# Reading a nanobody interface on an Alteromonas carrier domain

The target was a carrier domain-containing protein from Alteromonas, possibly a single domain of it: MSLSHITQFIVEYIEENTSEAAPSIDATTEFATSGILDSFAILNLIITLESEFEIKFSIDELSDESIRTVGPLAKLVHAKRGDS

The starting binder was a nanobody of 126 residues: EVQLVESGGGLVQPGGSLRLSCAASGRTSSIPTMAWFRQAPGQEREFVAGIVQRSGFTLYADSVRGRFTNSRDNSKNTLYLQMNSLRAEDTAVYYCAAQGLRKPRKNPTPTIRQYWGQGTLVTVSS

Structure prediction before any mutation:
């Protein structure tokens, strides 16, 4: 499972779950602070990633505000898939 | 299906504390997230705090961060909201909400089932 595949999955999730067409969603997108995803959509993104990629996030990992950006979140998912 | 019942609302003075409870019943085994929302008169419903059930990770609205705390008891069927340092602007009807599982293996528009309680009124007034 490549980092680019995981990144694309997250981008597509954001595009499907925002209330307006985002002009550009990529690895640099800060989906929480920008307001692109509301808080319920962020919680749902977390559980969707756990299910889709068969991983478990720890509370420490989720508390890191850097993962509220597409690239860092995808990297965390990729690293956790590598440890399986 | 899933039923949510809030309790613990009431009248409290500014600076005071309340603890809200949300008891979940029914088919609760497939509820990965729960949350508190609130709605003041004339305002839109506002997210307050949400929790990922499995990990215990909680998101808070900026307006309540540091003052409100989500927690669960041993049963995992009851979500608590401890509200400290209450202010007049916290006056609202507080709703418990829960989200069901999405359909992870098919990628059409994701389906989220949402469940809502009837609400419990919190009034912060001198």
């Amino acid at each position: 499972m490549s980092l680019s595949h995981i990144t694309q999955f997250i981008v597509e999730y954001i595009e499907e779950n925002t209330s307006e067409a985002a002009p550009s969603i990529d690895a640099t997108t800060e989906f929480a602070t920008s307001g692109i995803l509301d808080s319920f959509a962020i919680l749902n993104l977390i559980i969707t990633l756990e299910s889709e990629f068969e991983i478990k996030f720890s509370i420490d990992e989720l508390s890191d505000e850097s993962i509220r950006t597409v690239g860092p979140l995808a990297k965390l998912v990729h690293a956790k898939r590598g440890d399986s | 299906e899933v039923q949510l019942v809030e309790s613990g609302g009431g009248l409290v003075q500014p600076g005071g504390s309340l603890r809200l409870s949300c008891a979940a019943s029914g088919r609760t085994s497939s509820i990965p997230t729960m949350a508190w929302f609130r709605q003041a008169p004339g305002q839109e419903r506002e997210f307050v705090a949400g929790i990922v059930q499995r990990s215990g990770f909680t998101l808070y609205a900026d307006s309540v961060r540091g003052r409100f705390t989500n927690s669960r008891d041993n049963s995992k069927n009851t979500l608590y909201l401890q509200m400290n340092s209450l202010r007049a602007e916290d006056t609202a009807v507080y709703y418990c909400a829960a989200q069901g599982l999405r359909k992870p293996r098919k990628n059409p528009t994701p389906t989220i089932r949402q469940y809502w309680g009837q609400g419990t009124l919190v009034t912060v007034s001198s």

The site was mostly helical, running from the target's Ser39 to Glu52 and taking in Ile59, Leu62, Ser63 and Arg68, along with loop residues such as Lys56 and Phe57. The nanobody met it with its CDR loops and part of its framework. Numbering is sequential along each chain, without an antibody numbering scheme.

All structures and binding effects here were computed, and none was measured in a laboratory. Each candidate was made from the best design so far, called the parent, and compared with it.

## CDR1, CDR2 and the surface around Leu43

The first candidate changed the binder's Phe57 to Leu in CDR2 and Asn107 to Tyr in CDR3, and the predicted advantage went to the parent. Phe57 had rested on the target's Ile46, Ile59 and Leu62, while Asn107 only grazed the target's Glu12. The candidate could not be placed reliably, so its contacts were unknown. Losing a broad ring from a hydrophobic patch was a plausible cause, though the changes were not separated.

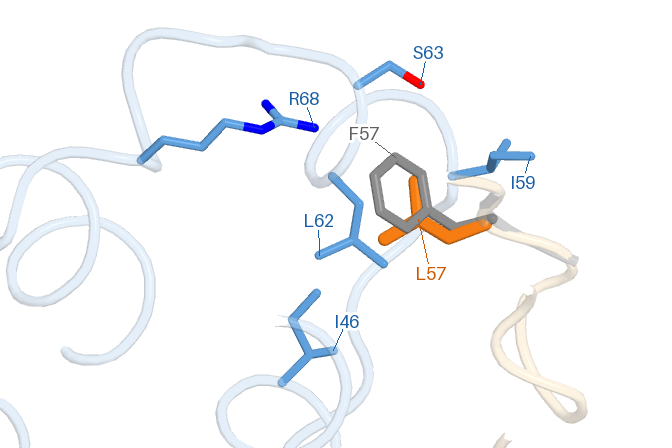
Phe57 to Leu, laid onto the parent's pose near the target's Ile46, Ile59 and Leu62, with the old side chain gray, the new one orange and target residues blue. Each close-up shows one of several predicted models, with close polar atoms joined by dashes; the text goes by what most predictions agree on, which may be fewer bonds.

With Pro32 to Gly and Thr33 to Val in the binder's CDR1, predicted binding rose sharply. Gly32 kept only a trace of proline's contact with the target's Ile47. Val33 retained threonine's contacts with the target's Leu43 and Ile47 and added Phe40, while the binder's framework Phe47 gained Leu43. Valine has threonine's shape with a methyl in place of the hydroxyl, which should suit such nonpolar neighbors, and glycine may have let the loop settle. The pair shared the credit, and this candidate became the parent.

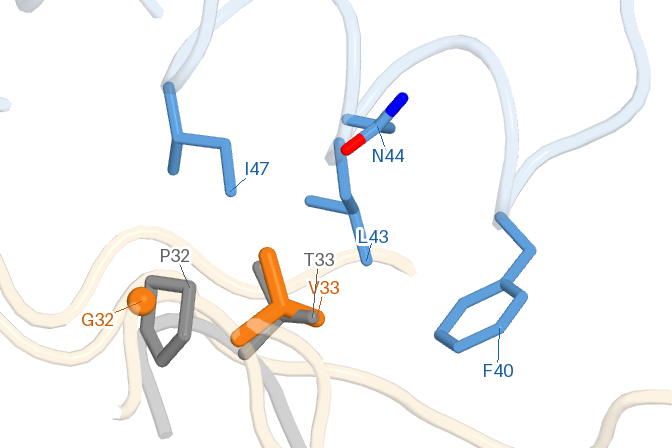
Pro32 to Gly and Thr33 to Val, with the target's Phe40, Leu43, Asn44 and Ile47.

According to the model, Arg54 to Lys with Leu59 to Arg, both in CDR2, moved binding steeply downward. The binder's Arg54 had formed a salt bridge with the target's Glu50, leaned on Lys56 and hydrogen-bonded to the backbone of the target's Phe57. Lys54 lost these and sat near the positive Lys56. Arg59 kept leucine's contacts with the target's Ser39, Ile42 and Leu43 and added a hydrogen bond to Ser39, but approached the target's Arg68. Repulsion at either position could have contributed.

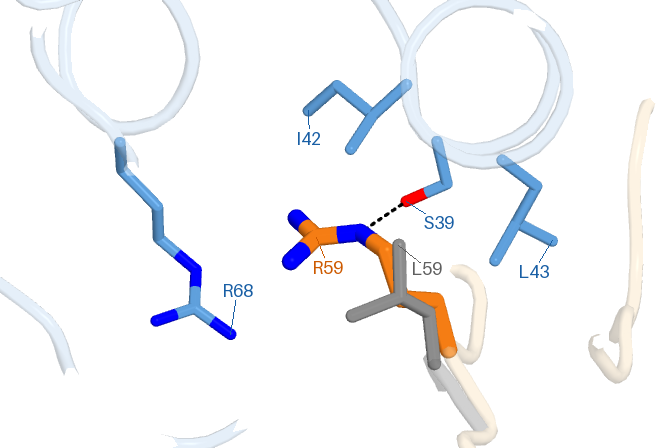
Leu59 to Arg, with the target's Ser39, Ile42, Leu43 and Arg68.

## The edges of the interface

Swapping in Ile112 to Leu and Arg113 to Asn in CDR3 gave a binder predicted to be stronger. Ile112 had touched the target's Asn44, whereas Leu112 made no lasting contact in this model, and neither side chain at position 113 held on to the target. The contacts did not explain the gain. Both changes were carried forward in the new parent.

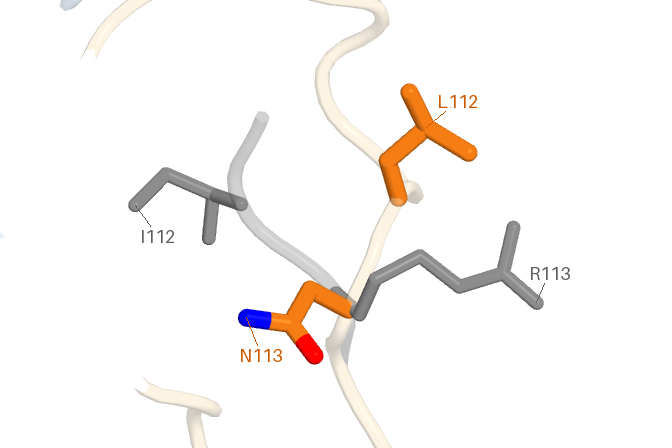
Ile112 to Leu and Arg113 to Asn, with the old binder laid onto the new pose and no target residue near enough to draw.

When Gly32 to Asn in CDR1 and Ser55 to Leu in CDR2 were set against the parent, the prediction favored the parent by a wide margin. Asn32 lay more fully against the target's Ile47 than glycine had. Ser55 had brushed the target's Phe57, Ile59 and Leu62, and Leu55 now pressed on Ser58 and Ile59. Closer contact thus brought no benefit, perhaps because the larger side chains strained a loop or displaced the binder.

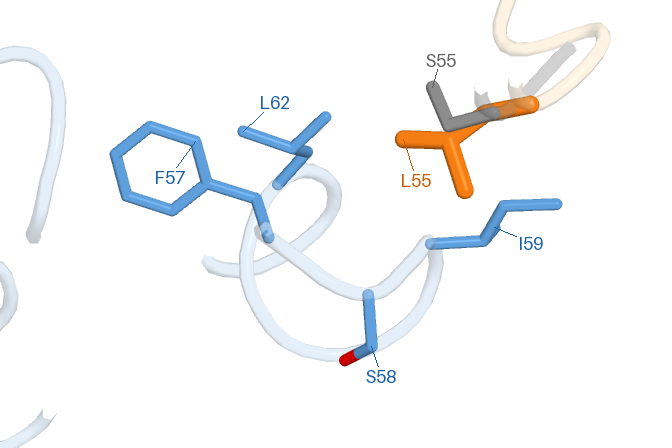
Ser55 to Leu, with the target's Phe57, Ser58, Ile59 and Leu62.

Changing the binder's Ile51 to His in CDR2 lowered predicted binding. Both side chains only skimmed the target's Leu43, but contacts shifted elsewhere. The binder's Phe57 lost Ile46, its Leu59 lost Ile42, and its Arg54 traded the hydrogen bond to the target's Phe57 backbone for bonds at Ile55 and Lys56. The binder's Leu112 picked up Asn44. Ile51 therefore seemed to support the shape of CDR2, a job the more polar histidine may have done less well.

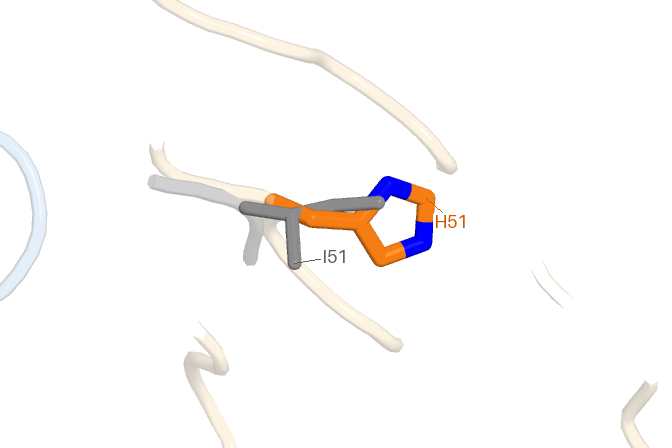
Ile51 to His, with no target residue near enough to draw.

After Leu101 to Ile and Asn107 to Tyr in CDR3, modelled binding moved neither up nor down, and the parent stayed. Leu101 had lain against the target's Ile47, while Ile101 made only glancing contact with Ile47 and Ser51. Position 107 was not steadily engaged with either side chain. That tolerance of Tyr107 pointed to Leu57 as the likelier cause of the first candidate's loss.

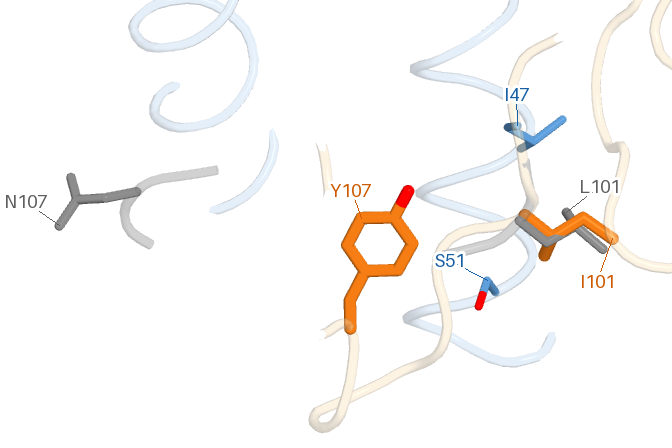
Leu101 to Ile and Asn107 to Tyr, with the target's Ile47 and Ser51.

## Binder position 57 and the patch beside Leu62

Swapping the binder's Phe57 to Asn produced a much weaker binder in the prediction. In this parent, the ring covered the target's Leu43, Ile46, Ile59 and Leu62. With asparagine, the model found no dependable arrangement of the complex. Since this change came alone, the loss belonged to position 57, where a small polar amide was presumably a poor cover for hydrophobic side chains.

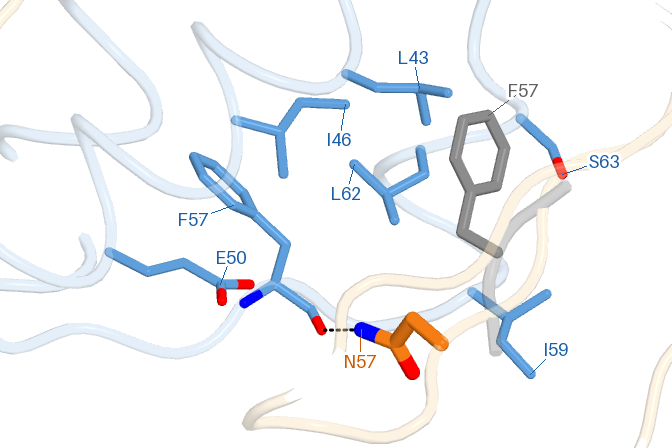
Phe57 to Asn, with target residues including Leu43, Ile46, Ile59 and Leu62.

Gly32 to Tyr with Phe57 to Trp, compared with the parent, left the parent far ahead in computed binding. Tyr32 rested on the target's Ile47, which glycine had hardly reached. Trp57 kept the target's Leu43, Ile46 and Leu62 but lost Ile59. Either residue could have been too bulky. This was another loss involving a replacement for Gly32, although again a second change clouded the reading.

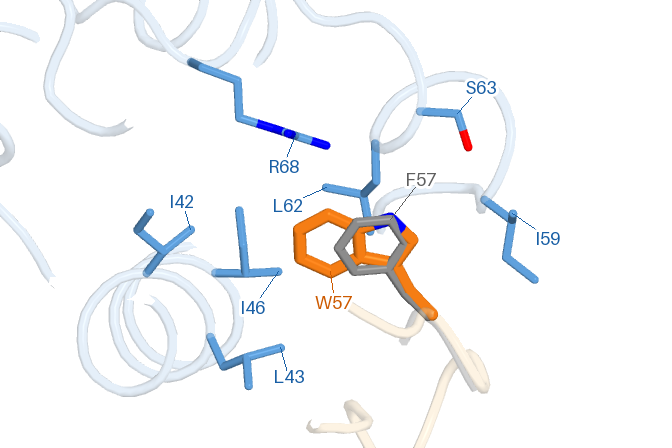
Phe57 to Trp, with target residues including Leu43, Ile46, Ile59 and Leu62.

With Phe57 to Tyr on the binder, predicted binding stayed flat. Tyrosine preserved the ring's contacts with the target's Leu43, Ile46, Ile59 and Leu62, and added hydrogen bonds to the Leu62 backbone and to Arg68. A hydroxyl must give up bonds to water to make such bonds, which may be why there was no net gain. The parent kept Phe57.

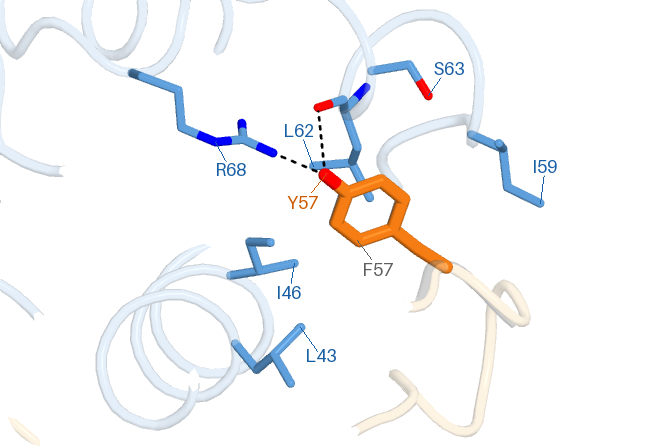
Phe57 to Tyr, with the target's Leu43, Ile46, Ile59, Leu62, Ser63 and Arg68.

## CDR3 and CDR2 across the helical face

In the model, Gln99 to Val in CDR3 moved binding upward. Glutamine had contacted the target's Phe40 and Asn44 and hydrogen-bonded to the latter. Valine gave up the bond but still touched both residues. The binder's Leu101 and Pro110 also gained contact with the target's Ser51, and its Lys103 formed a hydrogen bond to the Ser51 backbone. A short, branched side chain may have let CDR3 sit closer to the helix. This candidate became the parent.

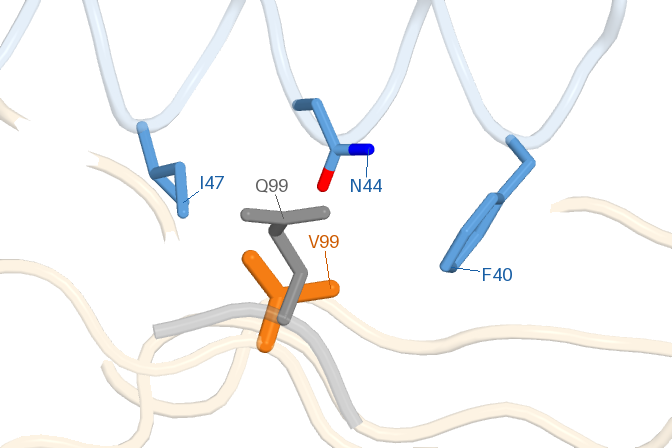
Gln99 to Val, with the target's Phe40, Asn44 and Ile47.

Swapping in Thr109 to Gly and Gln114 to Asn in CDR3 left a design expected to bind much like the parent. Before and after, position 109 only grazed the target's Glu52 and position 114 only grazed Phe40. Shortening such peripheral side chains apparently cost little, and neither change was kept.

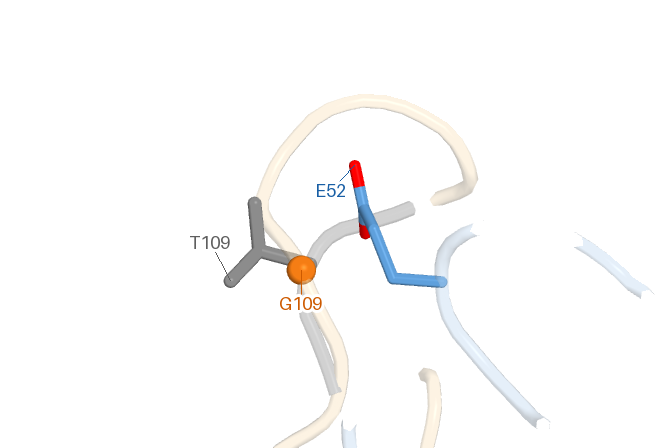
Thr109 to Gly, with the target's Glu52.

Arg54 to Pro with Leu59 to Phe in CDR2, set against the parent, gave the parent a large predicted advantage. Proline could form neither arginine's salt bridge with the target's Glu50 nor its backbone hydrogen bond, and scarcely reached Lys56. Phe59 kept the target's Ser39 but lost Ile42 and Leu43. The binder's Phe57 also slipped off Leu43 and Ile46 and onto Ser63. New contacts from the binder's Val52 to Leu43 and Val99 to Ile47 evidently did not compensate for the disturbed CDR2.

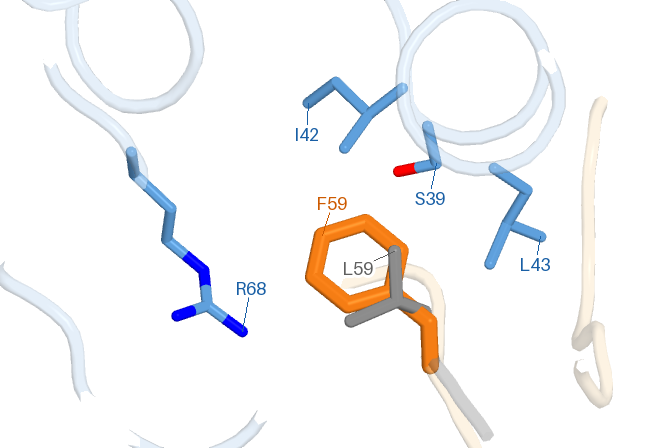
Leu59 to Phe, with the target's Ser39, Ile42, Leu43 and Arg68.

With Phe57 to Tyr in CDR2 and Pro110 to Ala in CDR3, computed binding held level and the parent remained. Tyr57 kept the target's Leu43, Ile46 and Leu62, reached Ile59, and again hydrogen-bonded to the Leu62 backbone and Arg68. Ala110 let go of the target's Ser51 and Glu52, which proline had touched. As Tyr57 alone had been neutral earlier, the proline's contacts were probably dispensable.

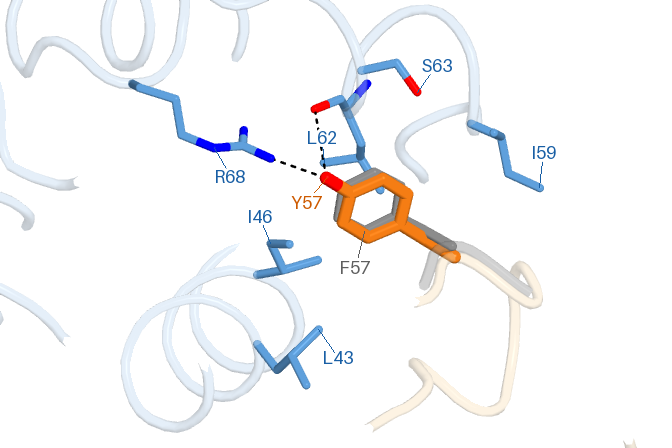
Phe57 to Tyr, with the target's Leu43, Ile46, Ile59, Leu62, Ser63 and Arg68.

By the model's estimate, Val99 to Thr with Leu101 to Val in CDR3 moved binding in neither direction. Thr99 lost the target's Phe40, kept Asn44, added a hydrogen bond to it and reached Ile47. Val101 kept the target's Ile47 but lost Ser51. Because threonine and valine share a shape, the tie suggested that compactness at position 99 mattered more than being strictly nonpolar. Neither change was adopted.

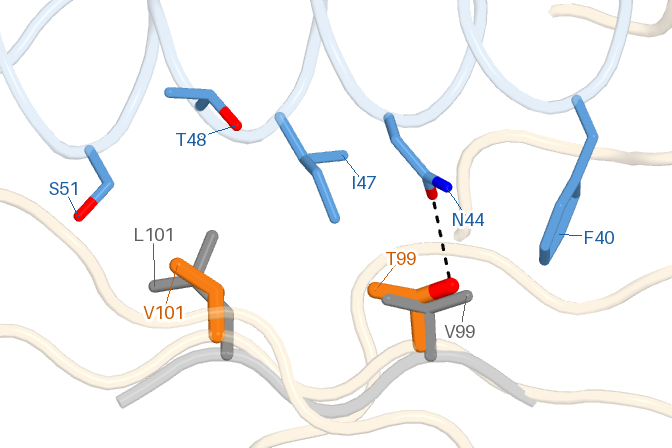
Val99 to Thr and Leu101 to Val, with the target's Phe40, Asn44, Ile47, Thr48 and Ser51.

Swapping in Val52 to Thr and Phe57 to Asp in CDR2 yielded a far weaker predicted binder. Val52 had lightly touched the target's Leu43, Ile46 and Ile47, and Phe57 had covered Leu43, Ile46 and Leu62. The candidate's placement was too uncertain to read new contacts. A carboxylate is costly to bury against hydrocarbon, making Asp57 the likelier cause, though Thr52 was never tested alone.

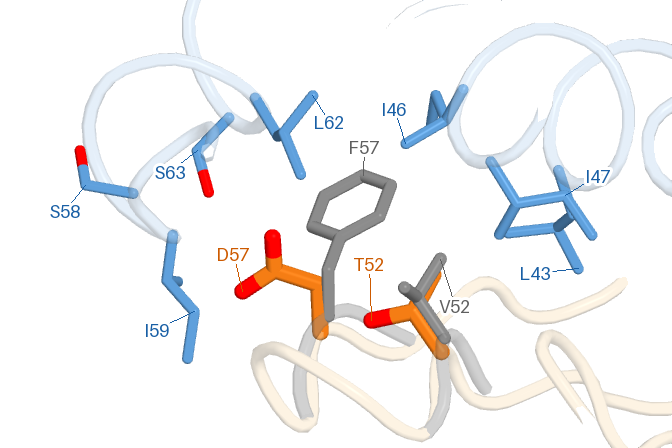
Val52 to Thr and Phe57 to Asp, laid onto the parent's pose, with target residues including Leu43, Ile46, Ile47 and Leu62.

Phe57 to Asn, now compared with the parent carrying Val99, left that parent well ahead in predicted binding. The ring that had covered the target's Leu43, Ile46 and Leu62 was gone, and once more no trustworthy pose emerged. The improved CDR3 apparently could not make up for its absence.

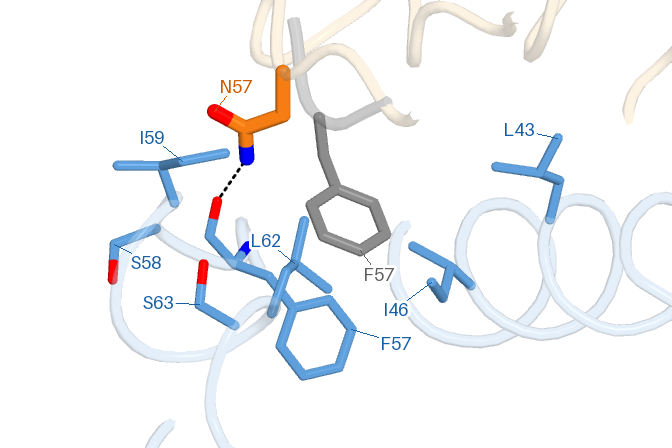
Phe57 to Asn, with target residues including Leu43, Ile46, Ile59 and Leu62.

## What this target wants from a binder

The best design overall carried Pro32 to Gly, Thr33 to Val, Gln99 to Val, Ile112 to Leu and Arg113 to Asn. It was predicted to bind far better than the starting nanobody, with a confidently modelled interface in which Leu112 touched the target's Asn44 and Ile47.

Its sequence was: EVQLVESGGGLVQPGGSLRLSCAASGRTSSIGVMAWFRQAPGQEREFVAGIVQRSGFTLYADSVRGRFTNSRDNSKNTLYLQMNSLRAEDTAVYYCAAVGLRKPRKNPTPTLNQYWGQGTLVTVSS

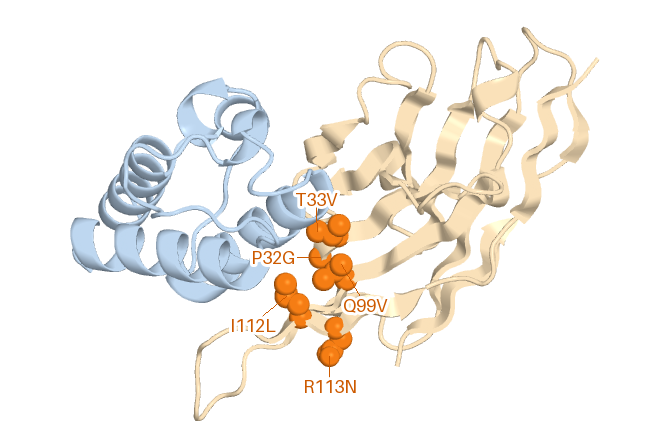
The whole final complex, with the target pale blue, the binder pale orange and the side chains that differ from the start as orange spheres.

The predictions favored close-fitting cover for the target's hydrophobic surface. Around the target's Phe40, Leu43 and Ile47, they favored binder Val33 paired with Gly32, beside the unchanged framework residues Ala35, Phe37 and Phe47. Binder position 57 needed a ring, Phe or Tyr, over the target's Leu43, Ile46 and Leu62. Position 99 did best with a short branched residue, Val or probably Thr, by the target's Asn44. Binder Arg54, paired with the target's Glu50, and Leu59, against Ile42 and Leu43, appeared worth keeping, though they were only ever changed together. Binder Ile51 seemed to support CDR2, while much of the CDR3 periphery tolerated substitution.

The predictions argued against small polar or charged residues at binder position 57 and against His at 51. Less certainly, since those changes came in pairs, they disfavored Leu or Trp at 57, larger residues at 32 and 55, and a positive charge at 59 near the target's Arg68. Extra hydrogen bonds did not by themselves improve predicted binding, and were no reason to give up a good hydrophobic fit.